The target is a SAM domain-containing protein from Diversisporales.

Target sequence: MSNLPTVEHVKTWSQEDVKIFLQNNKIELDLEDKDIEILYNQKVKGSNFFDFTITDFKRWKIPLKPAKKIVKLIKDIQKESTIVIGK

Starting minibinder: PTLRETLAAIIRLLERLVRLSGGLRAEELREARAMVERDPNRESLSSAPNVLTQLEIEIRHRGEETEAMARALERAKAAAARAMRILKAQ

The predicted pose of the binder on its target:
Amino acid sequence: MSNLPTVEHVKTWSQEDVKIFLQNNKIELDLEDKDIEILYNQKVKGSNFFDFTITDFKRWKIPLKPAKKIVKLIKDIQKESTIVIGK
Amino acid sequence: PTLRETLAAIIRLLERLVRLSGGLRAEELREARAMVERDPNRESLSSAPNVLTQLEIEIRHRGEETEAMARALERAKAAAARAMRILKAQ
């Protein structure tokens, strides 16, 4: 995905901000509104967004396909915030 | 609306948002517009909802959202979602 937010910006996000982010990427992530509500009810917010694993999403009954895409999205945001120079 | 018409709407709405936001994230909005205009595919199109998300969050944190900005944001987000559905179905 292009033009991803930085880790620093994401960490400032409230539950509502994360919900907006997920809603705006719903089609790409294969998320449904019910899944986004599950994440909201689990208090997913910027400060804990990067801590979740596929196991957490499975426990919360998020379907495997969108769960894998969220894990990939987390990794992509972290990768874009890190630049390796001198390789 | 066709994919072409939807993409044209996205381009117009992104330009309008630059003006309505008083230039907030103008370079990012223009870049997203250029990506959609030049090479509309799923990756380039995803730039639009990501910039719109960041703009929406920022104007809410600043308490600066006008009714015109909110409407333009809603329409841009809906158009981007429609374009993504069309491209995904291909």

All structures here are models, and every effect on binding is a computed judgment of the modelled interface, not a measurement.

We begin by changing the binder's leucine 29 to phenylalanine and lysine 88 to alanine. Predicted binding is sharply reduced, and no reliable complex emerges. Leu29, in helix 2, has no regular contact with the target. Lys88, in helix 4, hydrogen-bonds to the backbone of target Ile27 and forms a salt bridge with target Asp30. Alanine can do neither, though the bulkier phenylalanine may also disturb the binder's fold.

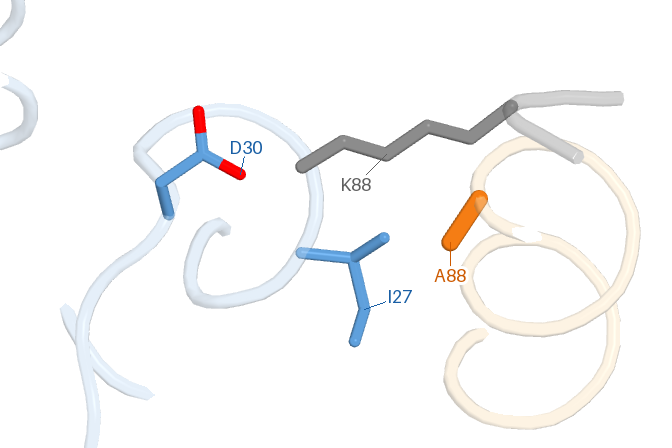
Lysine 88 to alanine, overlaid on the parent's pose near target Ile27 and Asp30, with the old side chain gray, the new one orange and target residues blue. Here and below, any dashes link polar atoms that lie close in one sampled model; the text goes by what most predictions agree on, which may be fewer bonds.

The next candidate changes asparagine 50 to tryptophan, glutamate 56 to leucine and lysine 88 to methionine. It ranks far lower, with no dependable pose. In the parent, Asn50 on helix 3 hydrogen-bonds to target Asn25 and the backbone of target Ser2, a polar arrangement that a large ring would struggle to copy. Leucine might preserve Glu56's packing against target Ile20, but methionine lacks Lys88's charge.

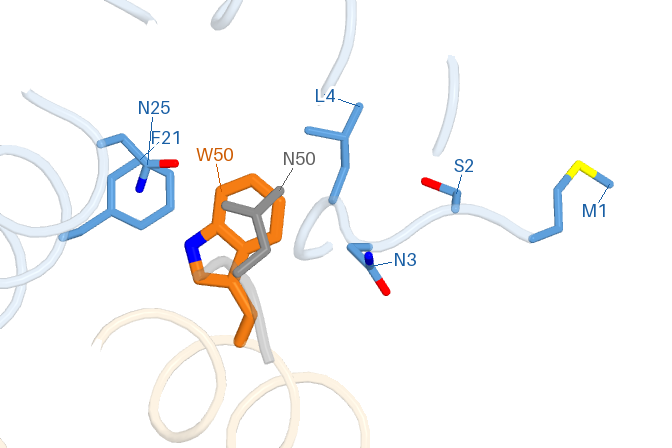
Asparagine 50 to tryptophan, near target Ser2, Asn3 and Asn25.

Now take glutamate 43 to leucine and asparagine 50 to glutamine, both in helix 3. Predicted binding is greatly reduced. Position 43 loses its backbone hydrogen bond to target Ser2. Gln50 still reaches target Asn3 and Asn25, but it too lets go of Ser2, and other binder residues lose their packing on target Met1, Asn3 and Pro5. The hold on the target's N-terminus appears to loosen.

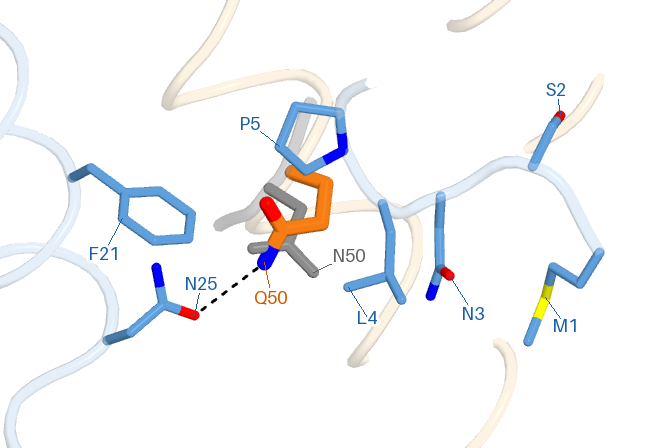
Asparagine 50 to glutamine, with target Ser2, Asn3 and Asn25.

With arginine 60 to methionine and lysine 77 to leucine, the candidate ranks much lower and cannot be placed with confidence. The parent's Arg60, in helix 3, rests on target Ile20, and its Lys77, in helix 4, on target Asn24. Both mutations remove a positive charge facing a stretch that includes target Glu16 and Asp17, which may weaken the attraction.

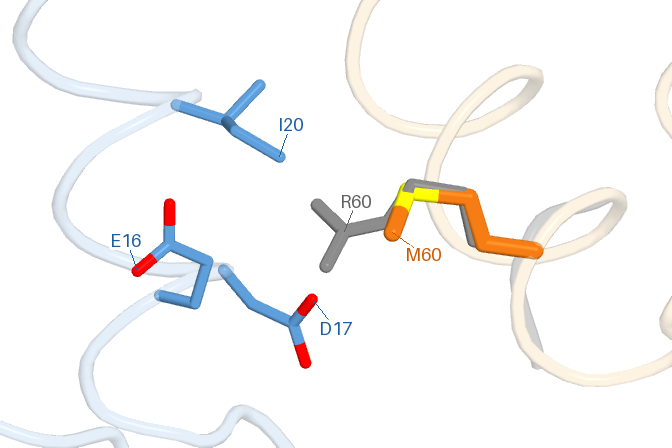
Arginine 60 to methionine, overlaid on the parent's pose beside target Glu16, Asp17 and Ile20.

Next come the binder's glutamate 28 to valine, glutamate 43 to leucine and threonine 53 to serine. Predicted binding is reduced. Val28, in helix 2, gains packing against target Asn3, while Ser53, in helix 3, keeps threonine's contact with target Phe21 and hydrogen bond to target Asn24. Leu43 again loses the bond to target Ser2, and packing on target Met1 and Ile27 thins elsewhere. Those losses may outweigh the gain.

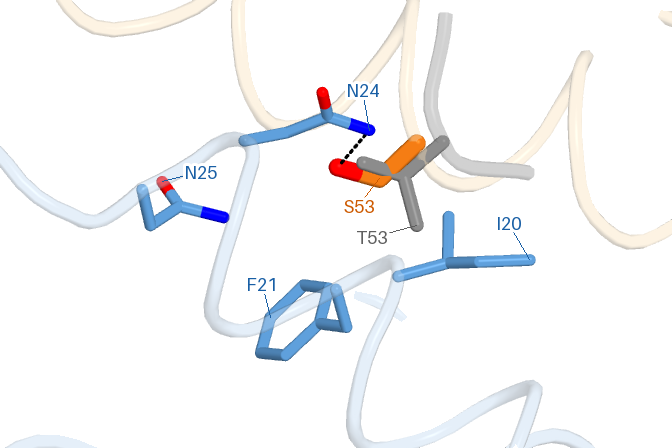
Threonine 53 to serine, near target Phe21 and Asn24.

In helix 4, we change lysine 77 to serine, methionine 84 to arginine and arginine 85 to methionine. This candidate ranks far lower and yields no trustworthy complex. In the parent, Lys77 lies against target Asn24, Met84 against target Ile27 and Glu28, and Arg85 against Ile27. Serine probably falls short of Asn24, and a charge at 84 may sit badly beside the hydrophobic Ile27.

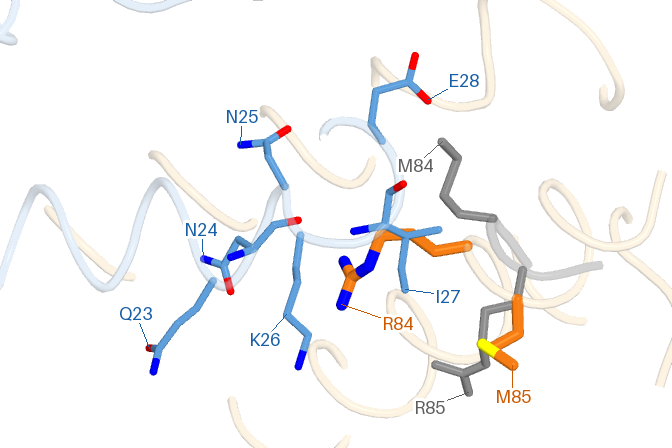
Methionine 84 to arginine and arginine 85 to methionine, overlaid on the parent's pose near target Ile27 and Glu28.

Serine 47 to tryptophan is paired with lysine 88 to proline. Predicted binding is strongly reduced, and the pose becomes uncertain. Ser47, in helix 3, hydrogen-bonds to target Asn3, where tryptophan may be too large. Proline gives up Lys88's bonds to target Ile27 and Asp30 and could also distort the end of helix 4.

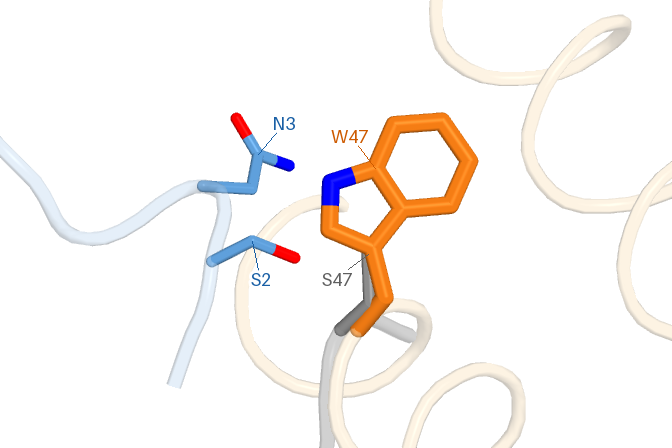
Serine 47 to tryptophan, beside target Ser2 and Asn3.

Along helix 3, we change glutamate 43 to glutamine, isoleucine 57 to glutamate and histidine 61 to tyrosine. The result ranks far lower, without a credible placement. The parent bonds to target Ser2 through the backbone at 43, packs Ile57 against target Trp13 and Asp17, and hydrogen-bonds His61 to Asp17. Glutamate at 57 would set one acid against another, a plausible cause, although tyrosine may also fit poorly.

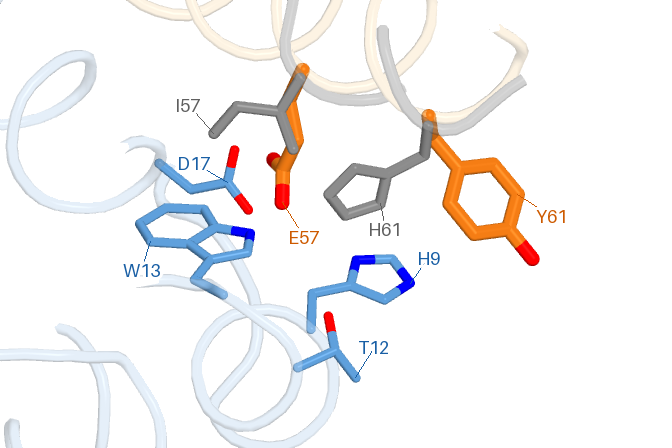
Histidine 61 to tyrosine and isoleucine 57 to glutamate, overlaid on the parent's pose near target Trp13 and Asp17.

Consider the binder's glutamate 28 to isoleucine with valine 51 to isoleucine. Predicted binding is reduced. Ile28 presses on target Asn3, which the glutamate only grazes, and Ile51, in helix 3, maintains valine's contact with that same residue. These contacts do not explain the decline. No mutation has been kept so far, so the starting design is still the parent.

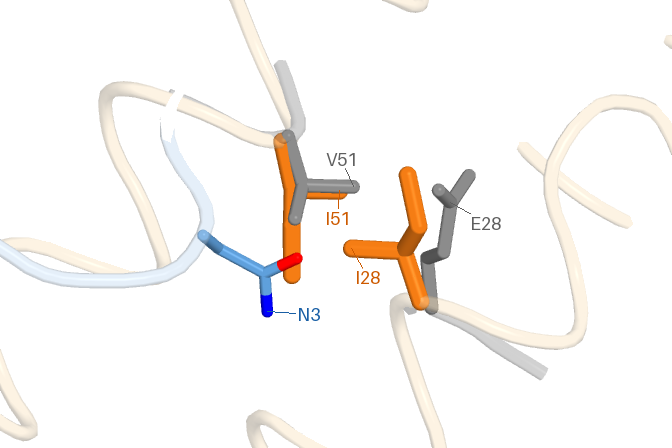
Valine 51 to isoleucine and glutamate 28 to isoleucine, around target Asn3.

We turn to serine 47 to alanine and glutamate 56 to glutamine. Predicted binding is improved, and this candidate becomes the parent. Ala47 trades a hydrogen bond to target Asn3 for packing against both Ser2 and Asn3, and the binder's Glu43 gains a hydrogen bond to the backbone of target Met1. Gln56 stays against target Ile20 while shedding a negative charge near an acidic surface. A closer fit, less repulsion or both could be responsible.

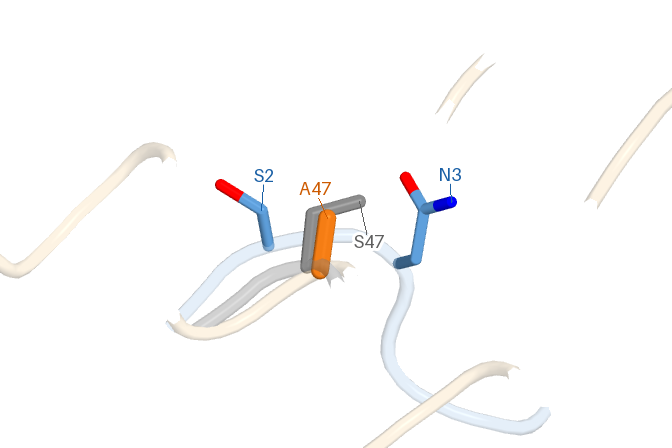
Serine 47 to alanine, with target Ser2 and Asn3.

The following candidate changes aspartate 39 to glutamate, in a loop, and glutamate 67 to proline, in helix 4. It ranks higher, and both mutations are carried forward. Neither position makes lasting contact with the target, before or after. Elsewhere, the binder's Leu52 settles against target Asn24 and its Met84 against target Glu28. The effect is presumably indirect, perhaps through how the helices sit.

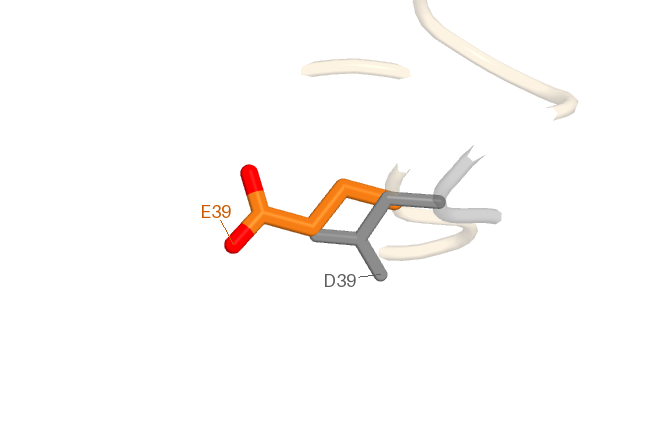
Aspartate 39 to glutamate, with no target residue close enough to draw.

Now we return alanine 47 to serine and change asparagine 50 to glutamine. Predicted binding is greatly reduced. Ser47 only brushes target Ser2 and Asn3. Gln50 once more keeps target Asn3 and Asn25 but loses the backbone bond to Ser2. The binder's Met35 and Glu43 also release Ser2, and its Arg42 loses a salt bridge to target Glu28. Both Gln50 candidates fare badly, suggesting that asparagine's shorter reach matters, though neither tests it alone.

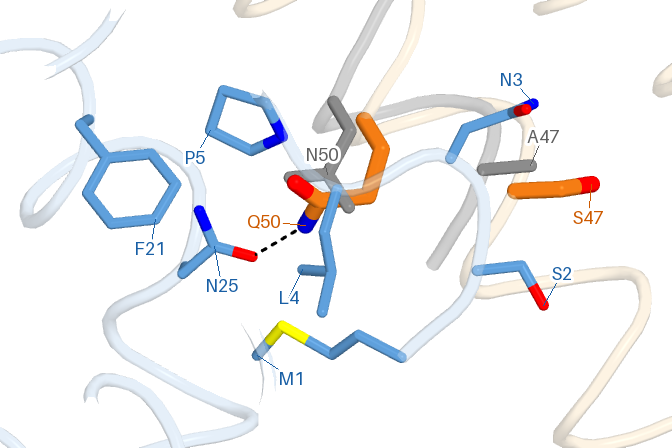
Asparagine 50 to glutamine and alanine 47 to serine, near target Ser2, Asn3 and Asn25.

Next, the binder's arginine 16 goes to glutamate, proline 49 to arginine and glutamate 64 to aspartate. This ranks higher and becomes the new parent. Position 16, in helix 1, and position 64, in a loop, stay clear of the target. In helix 3, Pro49 only skims target Asn24 and Asn25, whereas Arg49 packs against Asn25, hydrogen-bonds to it and forms a salt bridge with target Glu28. The binder also gains contacts with target Asn3, Leu4 and Ser14, while Met35 and Glu43 lose theirs with target Ser2. Arg49 is the likeliest contributor, but its effect is not isolated.

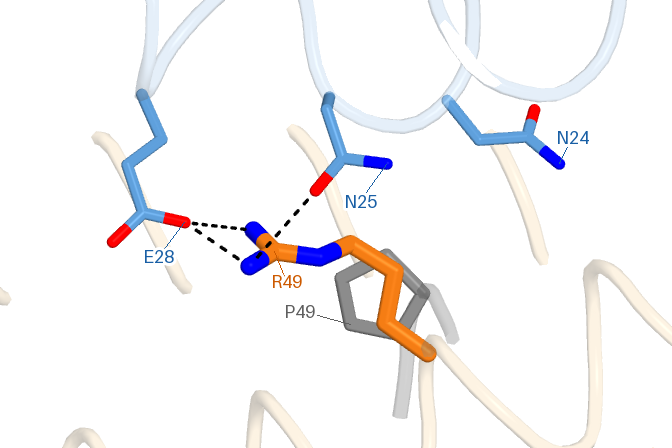
Proline 49 to arginine, with target Asn24, Asn25 and Glu28.

We then change arginine 49 to glutamate and lysine 77 to arginine. Predicted binding is sharply reduced. Arg77 lies against target Asn24 as the lysine does. Glu49, however, hardly reaches target Asn24 and Asn25, and the salt bridge to target Glu28 is gone. Contacts around the target's N-terminus reshuffle, and the binder's Ile57 leaves target Ile20. The charge reversal near Glu28 is the most natural explanation.

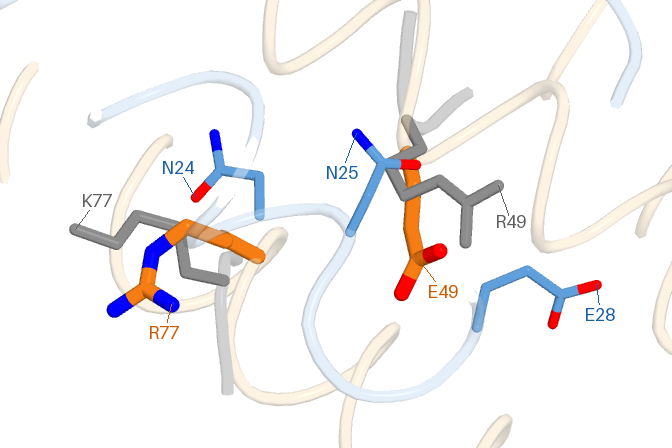
Arginine 49 to glutamate and lysine 77 to arginine, near target Asn24, Asn25 and Glu28.

Another candidate changes threonine 53 to methionine, glutamine 54 to phenylalanine and arginine 60 to leucine, all in helix 3. It ranks far lower, with no convincing pose. In the parent, Thr53 touches target Phe21 and hydrogen-bonds to Asn24, while Gln54 lightly meets target Pro5, His9 and Trp13. Arg60 by now hydrogen-bonds to target Ser14, lies along Glu16 and forms a salt bridge with Asp17. Hydrophobic side chains cannot supply those polar bonds, and added bulk may crowd the site.

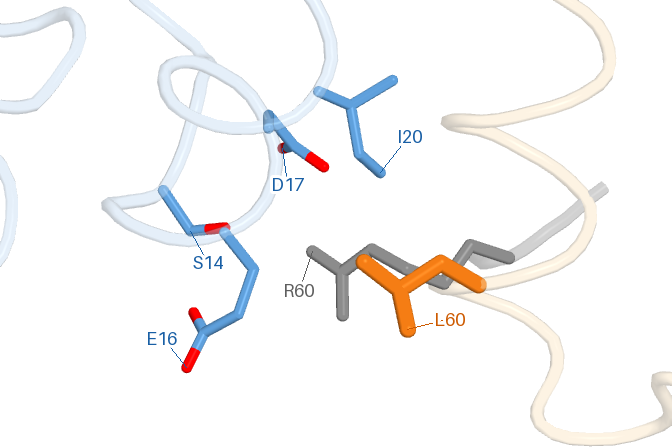
Arginine 60 to leucine, near target Ser14, Glu16, Asp17 and Ile20.

With methionine 35 to leucine and arginine 85 to isoleucine, predicted binding is essentially unchanged, and the parent stays. Position 35, in helix 2, shifts from a glancing contact with target Asn3 to one with Ser2. Ile85 packs against target Ile27 as Arg85 does, suggesting that this contact relies on the carbon chain more than the charge.

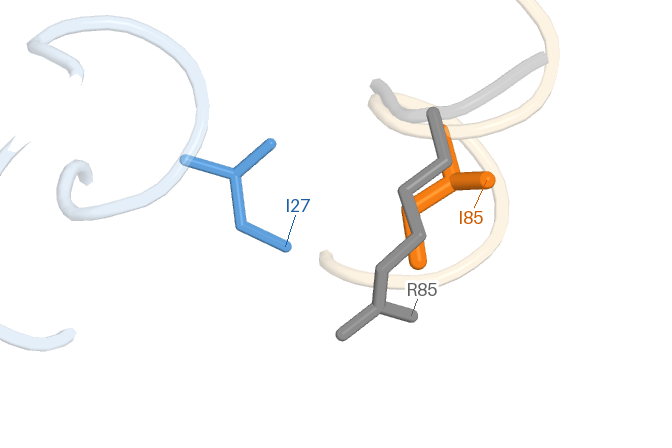
Arginine 85 to isoleucine, beside target Ile27.

The best design overall carries Glu16, Glu39, Ala47, Arg49, Gln56, Asp64 and Pro67. It ranks far higher than the start, and its interface is predicted with confidence.

Final sequence: PTLRETLAAIIRLLEELVRLSGGLRAEELREARAMVEREPNRESLSAARNVLTQLQIEIRHRGDETPAMARALERAKAAAARAMRILKAQ

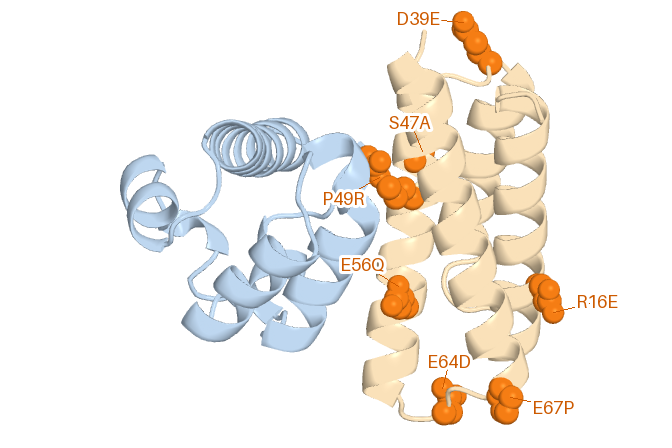
The whole final complex, with the target pale blue, the binder pale orange and the side chains that differ from the start as orange spheres.

So what does this target want? The predictions favor an interface carried by the binder's helix 3 and supported by helix 4, although every mutation was tested in combination. At the target's N-terminus, they favor a small alanine at 47 and asparagine at 50, which bonds to the backbone of target Ser2. In the middle, Thr53 and a neutral Gln56 offer hydrogen bonds to target Asn24, while hydrophobic Ile57 covers target Trp13 and Ile20.

Around that center, the predictions favor partners for the target's acids: Arg42 and Arg49 for Glu28, Arg60 and His61 for Asp17, and Lys88 for Asp30. On helix 4, Lys77 lies against target Asn24, and positions 84 and 85 supply nonpolar surface for target Ile27. They argue against acids at 49 or 57, bulky rings at 47 or 50, lengthening Asn50 to glutamine, and stripping the charge from 60 or 88. Extra hydrophobic packing on target Asn3 from binder position 28 shows no predicted benefit.